# Swaps in a minibinder against a CobE/GbiG C-terminal domain-containing protein

The target is a CobE/GbiG C-terminal domain-containing protein from Rhodococcus.

Target sequence: MTDRVVAGVGASSNAPIDGIVDAILAVVGADRTLVSVATIDTKADVLAPVAAALGVSSTSWTAEQLNRVSVPNPSARVRRETGTASVAEAAATLGSGGGRVVTPKTNIGAVSIALACAVD

Starting binder sequence: SELEKLIKAAEKAEEAFRKGTALDFVNSSEFEKVLKTVKDGAIKSVLRMIKRLGRYSKFRNAESMLENVKREVEKLVKKAENQ

Predicted starting complex, target first:
């Protein structure tokens, strides 16, 4: 139950699709089930093939929606202003239906991954 | 012919997945040779999906990843038949 997660993907660059997939799987691990992937709407085209390779759905969220979400690192206001920390954790939260962040932002190369528990 | 190599690799990968030997298969010299030598970008992309299936065969989404491999192979087969 707590092992069903949504992966939020932030600060995507020109990283190859395979690299993003590998990063998500590394963070999710063998003991969790990935339900979906989520990102900011400007990266939806990058994330769609990632979701396809993983066999899950994807969601995208506007910057306005992401900025309204509380993130687990409240002392990280500066990090929210850089965009990377708030995108991964906020997209995971929104994509999970408001679930709790269970893995805070993890940077693997140019990719940031956070996990939130899927609600219900 | 590269498509035929993909079809055979996918069939062997599914068999290995069902036997619990998918990691051994994707690390085999047989599979690595196919992955290394195929040039078609779409076919190579699906071969990389097979590699990930084997690497992460204990991942709970592995069944979904296998289904996605099969779907992508079928798309390429249908594309070739409609040419």
């Amino acid at each position: 139950m707590t092992d069903r997660v949504v992966a939020g993907v932030g600060a995507s660059s020109n990283a190859p699709i395979d690299g993003i997939v590998d990063a998500i799987l590394a963070v999710v691990g063998a003991d969790r089930t990935l339900v979906s992937v989520a990102t900011i709407d400007t990266k939806a085209d990058v994330l769609a093939p990632v979701a396809a390779a993983l066999g899950v759905s994807s969601t995208s969220w506007t910057a306005e929606q992401l900025n309204r979400v509380s993130v687990p690192n409240p002392s990280a206001r500066v990090r929210r202003e850089t965009g990377t920390a708030s995108v991964a954790e906020a997209a995971a939260t929104l994509g999970s239906g408001g679930g709790r962040v269970v893995t805070p932002k993890t940077n693997i190369g140019a990719v940031s991954i956070a996990l939130a528990c899927a609600v219900d | 012919s590269e498509l035929e190599k993909l079809i055979k690799a996918a069939e062997k990968a599914e068999e290995a997945f069902r036997k619990g030997t998918a990691l051994d298969f994707v690390n085999s010299s047989e599979f690595e040779k196919v992955l290394k030598t195929v040039k078609d970008g779409a076919i190579k992309s699906v071969l990389r999906m097979i590699k990930r299936l084997g690497r992460y065969s204990k991942f709970r989404n592995a069944e979904s990843m296998l289904e996605n491999v099969k779907r992508e192979v079928e798309k390429l087969v249908k594309k070739a038949e409609n040419q």

All structures and changes in binding described here are computed predictions, and none has been observed in an experiment.

## F59L

Replacing Phe59, in a binder loop, with leucine is expected to hurt. The swap keeps the position hydrophobic and removes the aromatic ring. Neither the starting design nor this variant can be placed reliably on the target, so no contacts explain the result. The start remains the running best.

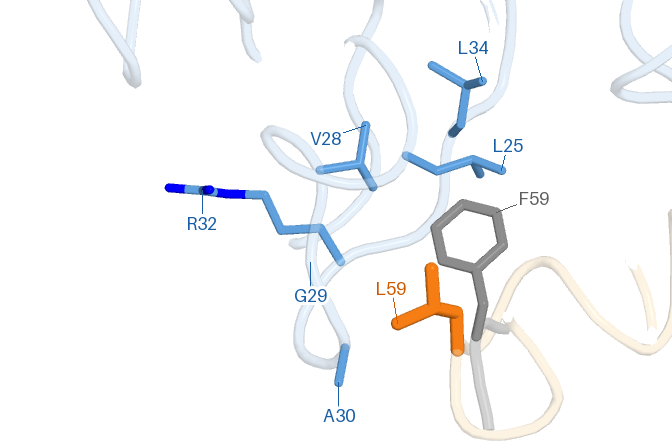
The F59L swap, with the old side chain in gray, the new one in orange, and target residues including Leu25, Val28 and Leu34 in blue. Only one of the repeated predictions is pictured each time, with dashes for its possible hydrogen bonds; only those that persist from model to model count as bonds in the text.

## R52Y and Y56M

With R52Y and Y56M together in the binder's fourth helix, predicted binding is reduced. Position 52 trades a positive charge for an aromatic ring, while position 56 trades a ring for a flexible thioether. The binding mode stays uncertain, and neither swap can be singled out. The pair is dropped.

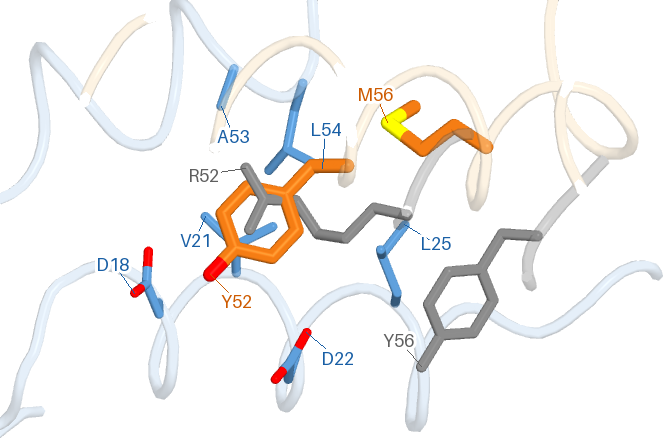
R52Y and Y56M with target residues including Asp18, Asp22, Leu25 and Ala53.

## F59M

The F59M variant is predicted to bind more weakly than the start. Methionine is greasy like phenylalanine but can adapt to more shapes. That flexibility brings no well-defined complex, so the structural cause is unclear, and the running best is unchanged.

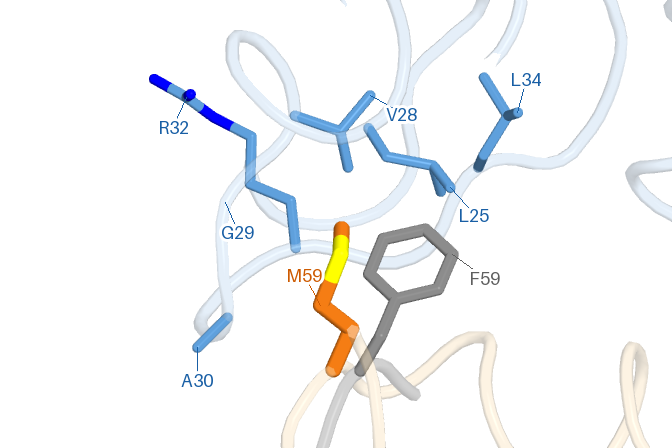
F59M with target Leu25, Val28, Ala30 and Leu34 among the residues drawn.

## R60L

Leucine in place of the binder's loop residue Arg60 reduces predicted binding. A long, charged side chain becomes a shorter one unable to form hydrogen bonds. With no dependable placement for either design, we cannot say which property matters. The swap is set aside.

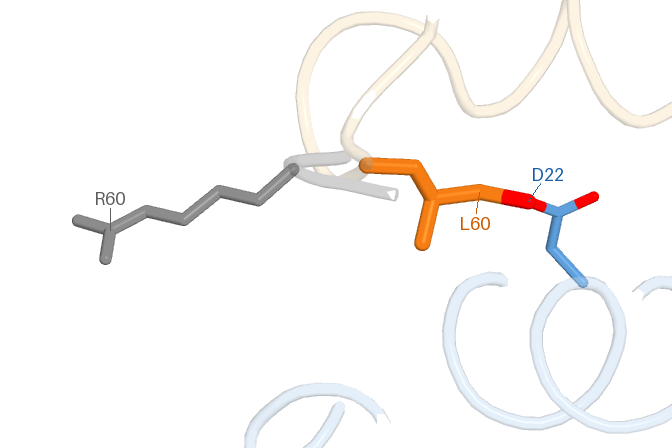
R60L and target Asp22, with the old binder laid onto the new pose.

## F59S and R60K

Combining F59S and R60K in the loop is expected to help. The binder now takes up a defined position on the target. Its Lys60 lies against the target loop at Asp31, Arg32 and Thr33, while Ser59 only grazes target Leu25.

Lysine keeps arginine's charge with a slimmer tip, which may fit better along this polar loop. Removing the bulky ring next door could also let the loop settle. Lys60 makes the more substantial contact, but the swaps arrive together and share the credit. Both enter the running best.

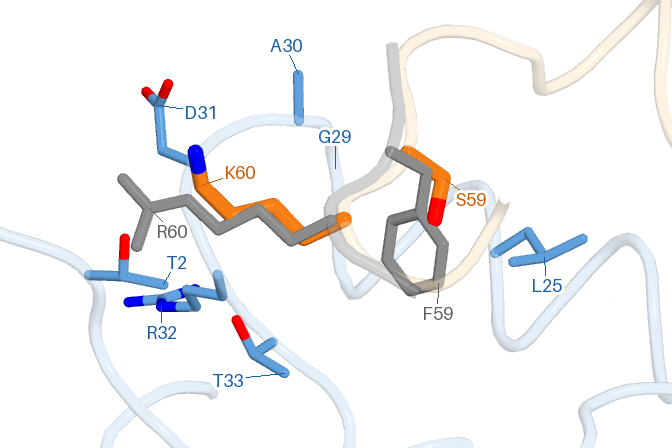
F59S and R60K with target residues including Leu25, Asp31, Arg32 and Thr33.

## R55M

Predicted binding is sharply reduced by R55M. In the running best, Arg55 reaches from the fourth helix to form a salt bridge with Asp22 on a target helix. Methionine offers much of the same length but no charge, and the variant loses its defined placement. That suggests the ion pair helps hold the helices in register. Arg55 is retained.

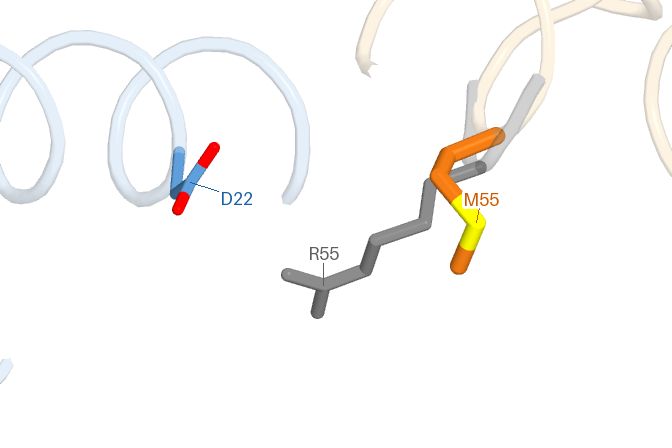
R55M shown with target Asp22.

## Y56W

Tryptophan at binder position 56 improves predicted binding. Tyr56, on the fourth helix, rests against target Asp22 and Leu25. Trp56 keeps those contacts, extends to Ala26 and adds a hydrogen bond to Asp22.

An indole plausibly suits this mixed patch, since its broad face can cover the nonpolar side chains while its NH can donate to the nearby carboxylate. Trp56 is carried forward with Ser59 and Lys60.

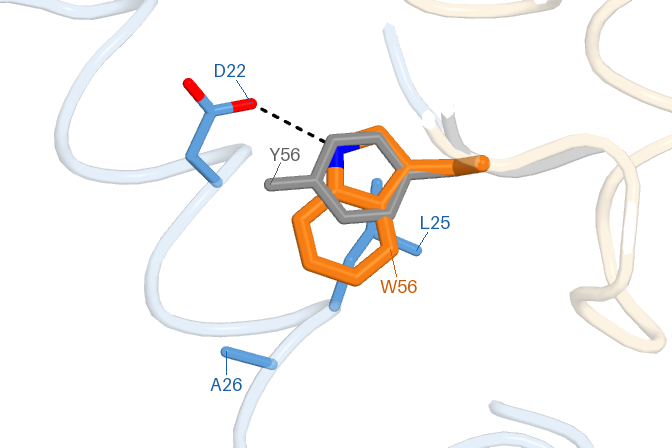
Y56W with target Asp22, Leu25 and Ala26.

## R55Y and K58Q

The variant carrying R55Y and K58Q is predicted to bind far more weakly, and its position on the target becomes uncertain. Both swaps remove a positive charge from the binder. Arg55 pairs with target Asp22, whereas Lys58, in the loop, only brushes Ala30. Given the R55M result, the lost salt bridge is the likelier cause, although K58Q may contribute. Neither is kept.

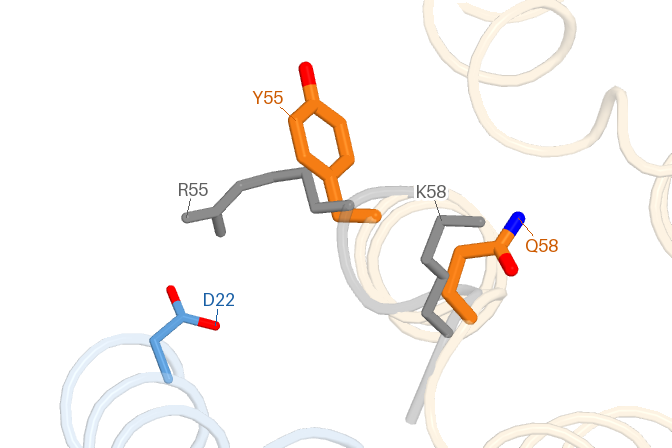
The R55Y and K58Q variant, with target Asp22 drawn.

## K58M and K60A

Swapping both loop lysines, through K58M and K60A, is expected to hurt badly. Binder Lys58 has only its glancing contact with target Ala30. Lys60, in the current running best, forms a salt bridge with target Asp3, donates a hydrogen bond to the Asp31 backbone and lies along Asp31 to Thr33.

Alanine has neither the reach nor the charge for this, and no reliable complex emerges. The contacts point toward K60A, but this variant cannot separate the two swaps. Both lysines stay.

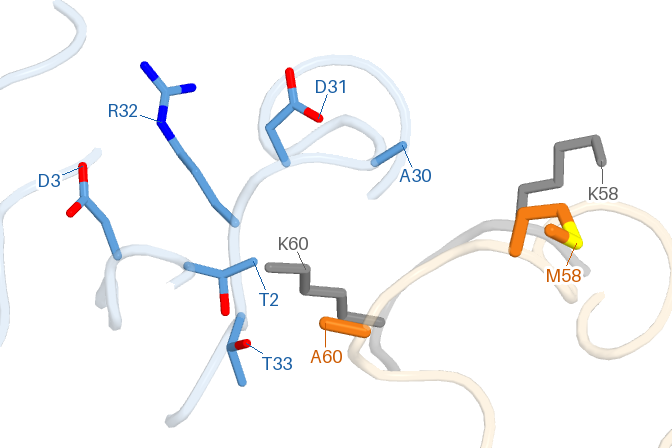
K58M and K60A with target residues including Asp3, Ala30, Asp31 and Arg32.

## W56R

Arginine in place of binder Trp56 greatly reduces predicted binding. The indole covers target Asp22, Leu25 and Ala26 and hydrogen-bonds to Asp22, whereas the arginine variant has no settled binding mode. Arginine could in principle pair with that aspartate, but binder Arg55 already does so. A second cation probably adds little there while giving up the broad nonpolar surface. The running best keeps Trp56.

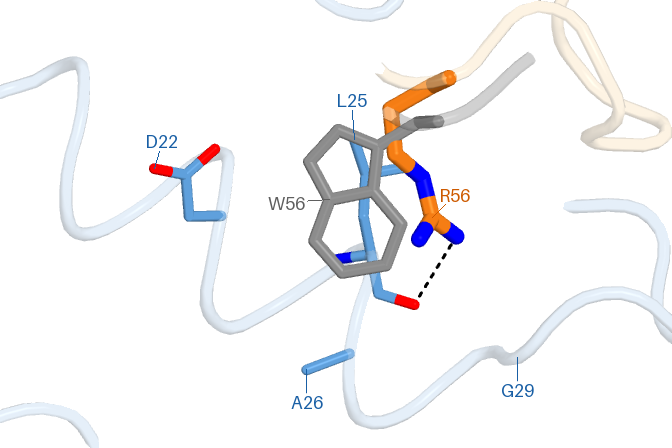
W56R with target Asp22, Leu25, Ala26 and Gly29.

## R52Y

With R52Y on its own, the binder is predicted to bind more tightly. Arg52, on the fourth helix, forms salt bridges with target Asp18 and Asp22 and touches Val21 and Leu25. Tyr52 gives up the ion pairs, hydrogen-bonds to Asp18, and sits against Asp18, Val21 and Ala53, the last on another target helix.

The ring may fill the nonpolar space by Val21 and Ala53 better while still offering Asp18 a polar partner. The same swap appeared in an unfavorable pair earlier, but that was with Y56M and the original loop, so a paired result can hide a useful change. Tyr52 joins the running best.

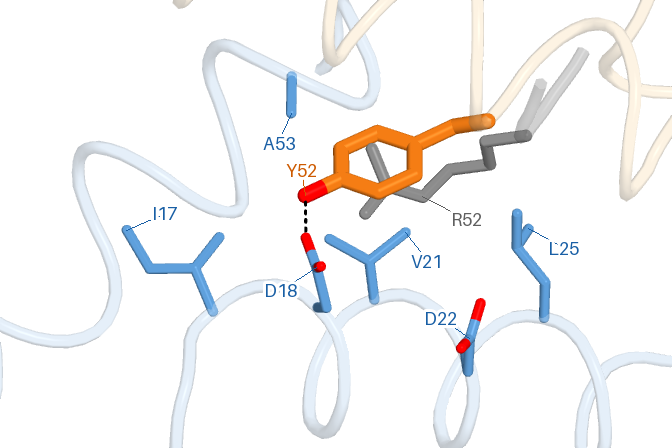
R52Y with target residues including Asp18, Val21, Asp22 and Ala53.

## K51R and Y52F

Together, K51R and Y52F are expected to hurt a great deal. Both binder positions engage target Asp18 from the fourth helix, Lys51 through a salt bridge and Tyr52 through a hydrogen bond. After the swaps, the binder can no longer be placed with confidence.

Each change looks conservative, yet phenylalanine lacks the hydroxyl and arginine presents its charge in a different shape. Either could upset the arrangement around Asp18, and both are discarded.

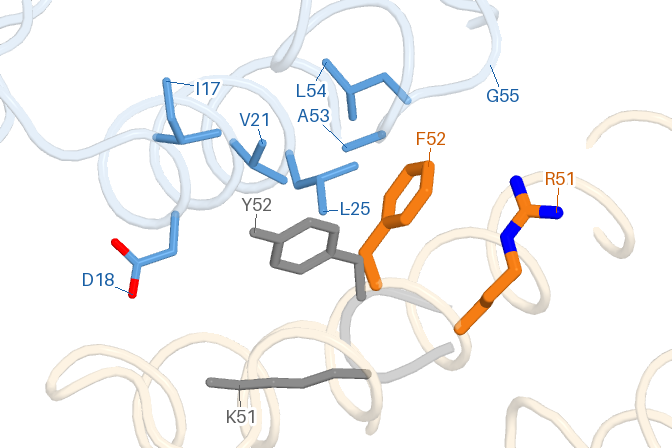
K51R and Y52F with target Asp18, Val21, Ala53 and Leu54 among the residues drawn.

## R55Q

The R55Q swap leaves predicted binding much reduced. Binder Arg55 pairs with target Asp22, while Gln55 makes no persistent contact with the target. Glutamine can donate hydrogen bonds, but it is shorter and neutral. Alongside the methionine and tyrosine variants, this suggests that polarity alone is insufficient and that the position needs a positive charge. The running best is unchanged.

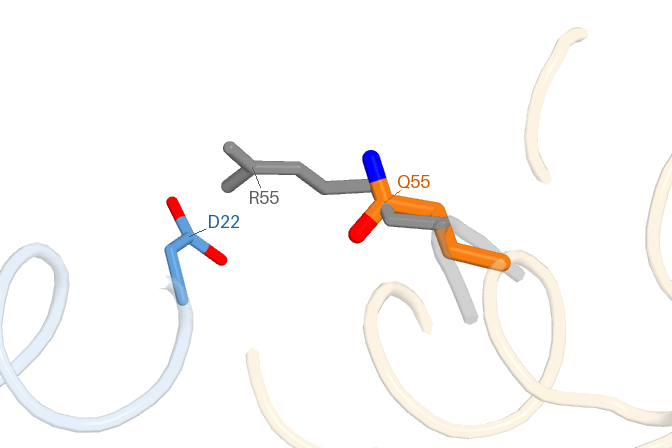
R55Q shown with target Asp22.

## K60A

Made alone, K60A gives a variant predicted to bind much more weakly. In the running best at this stage, Lys60 hydrogen-bonds to the backbone of target Asp31 and rests on Asp31 and Arg32. Trimming it to a methyl group leaves the complex poorly defined.

Losing Lys60 is therefore costly even with Lys58 intact, probably because its long side chain ties the binder loop to the target loop. Lys60 stays.

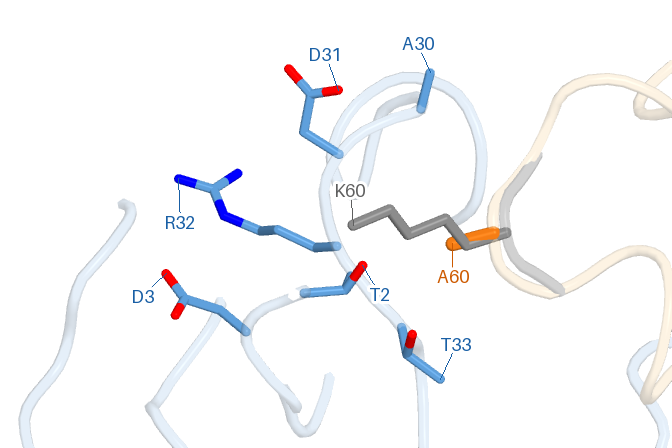
K60A with target residues including Asp3, Asp31, Arg32 and Thr33.

## R55K and S64R

Predicted binding is improved when R55K and S64R are made together. Lys55 preserves the salt bridge to target Asp22 and also packs against that residue. On the binder's fifth helix, Ser64 has no lasting contact, whereas Arg64 hydrogen-bonds to the backbone of target Leu34, Leu54 and Gly55 and leans on Val56. A guanidinium group is well suited to gathering exposed carbonyls in this way.

Nearby, binder Lys60 gains a backbone-to-backbone hydrogen bond with target Ala30, and binder Asn61 gains a hydrogen bond to the backbone of Arg32. The new contacts make Arg64 an appealing explanation, but neither swap is tested alone. Both are carried forward.

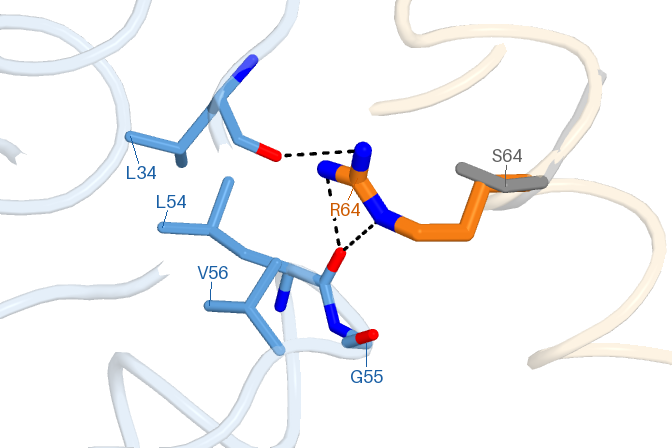
S64R with target Leu34, Leu54, Gly55 and Val56.

## W56F

Phenylalanine at binder position 56 is expected to hurt severely. Trp56 spans target Asp22, Leu25 and Ala26 and hydrogen-bonds to Asp22, and with Phe56 the binder's placement is unresolved. The smaller ring covers less surface and has no donor. Tyrosine supported a defined complex in an earlier design without that hydrogen bond, so size and a polar ring edge may both matter. Trp56 is retained.

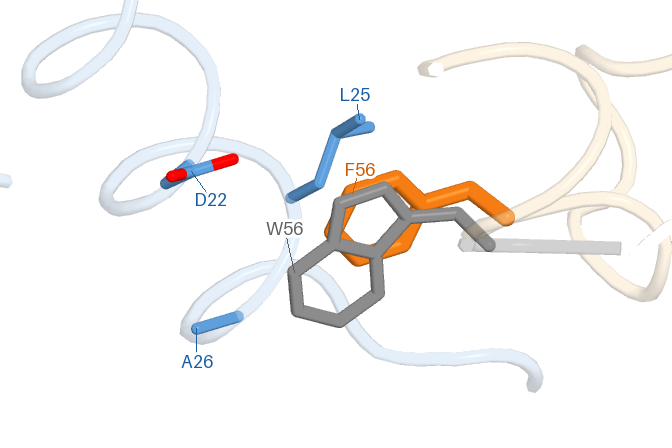
W56F with target Asp22, Leu25 and Ala26.

## N61Y

The N61Y variant is predicted to bind far more weakly than the running best. Asn61, at the start of the binder's fifth helix, hydrogen-bonds to the backbone of target Arg32 and Leu34. Its compact amide can both donate and accept, which suits an exposed stretch of main chain. Tyrosine probably cannot reproduce that geometry and may crowd the loop, though the variant's placement is too uncertain to confirm this. Asn61 stays.

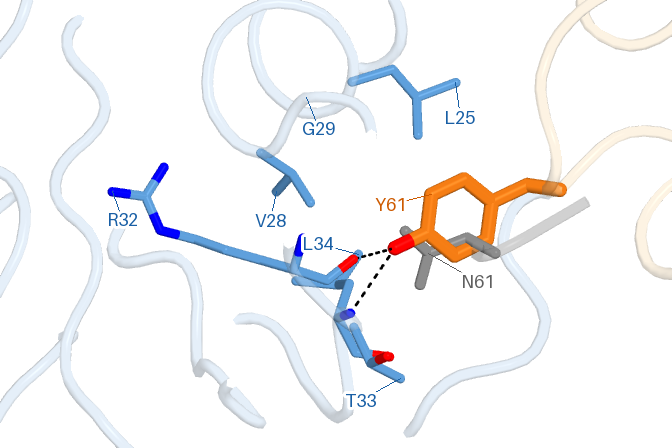
N61Y with target residues including Leu25, Arg32, Thr33 and Leu34.

## The overall best design and what the target wants

The overall best carries R52Y, R55K, Y56W, F59S, R60K and S64R. It is predicted to bind far more tightly than the start, with a confidently modelled interface.

Final binder sequence: SELEKLIKAAEKAEEAFRKGTALDFVNSSEFEKVLKTVKDGAIKSVLRMIKYLGKWSKSKNAERMLENVKREVEKLVKKAENQ

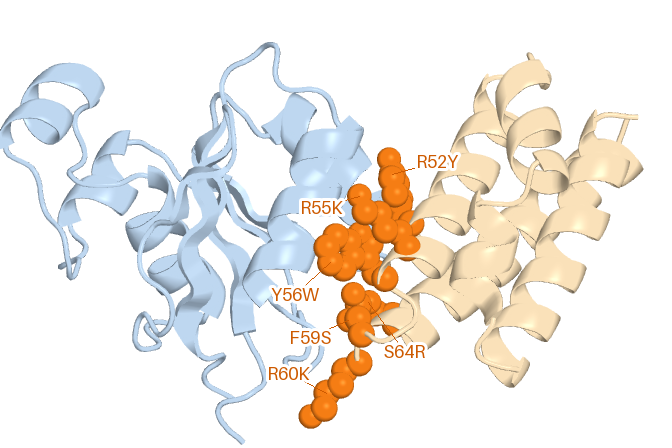
The whole final complex, with the target in pale blue, the binder in pale orange and the side chains that differ from the start as orange spheres.

Along the target helix from Asp18 to Ala26, the predictions favor aromatic side chains that can also hydrogen-bond, together with a well-placed positive charge. Binder Tyr52 engages target Asp18 while covering Val21 and Ala53, and Trp56 engages Asp22 while covering Leu25 and Ala26. At binder position 55, lysine or arginine supplies the salt bridge to Asp22. The binder's unchanged Met49 and Met65 add nonpolar contact with target Ala53 and Leu25, respectively, though no swap tests them.

At the target's loops and helix ends, the predictions favor polar side chains that reach the backbone. These are binder Lys60 at target Asp31, with a salt bridge to Asp3 as well, a compact Asn61 at Arg32 and Leu34, and Arg64 at Leu34, Leu54 and Gly55. Binder Asn68, also untested, continues the pattern at target Ala52. Support for Ser59 and Arg64 comes only from paired swaps.

The predictions disfavor a neutral residue at binder position 55, alanine or leucine at 60, a bulky ring at 61, and phenylalanine or arginine at 56. They also disfavor changing Lys51 and Tyr52 together to arginine and phenylalanine. A nearby aspartate does not always call for a cation: at positions 52 and 56, the predictions favor a ring with a hydrogen-bond donor over arginine.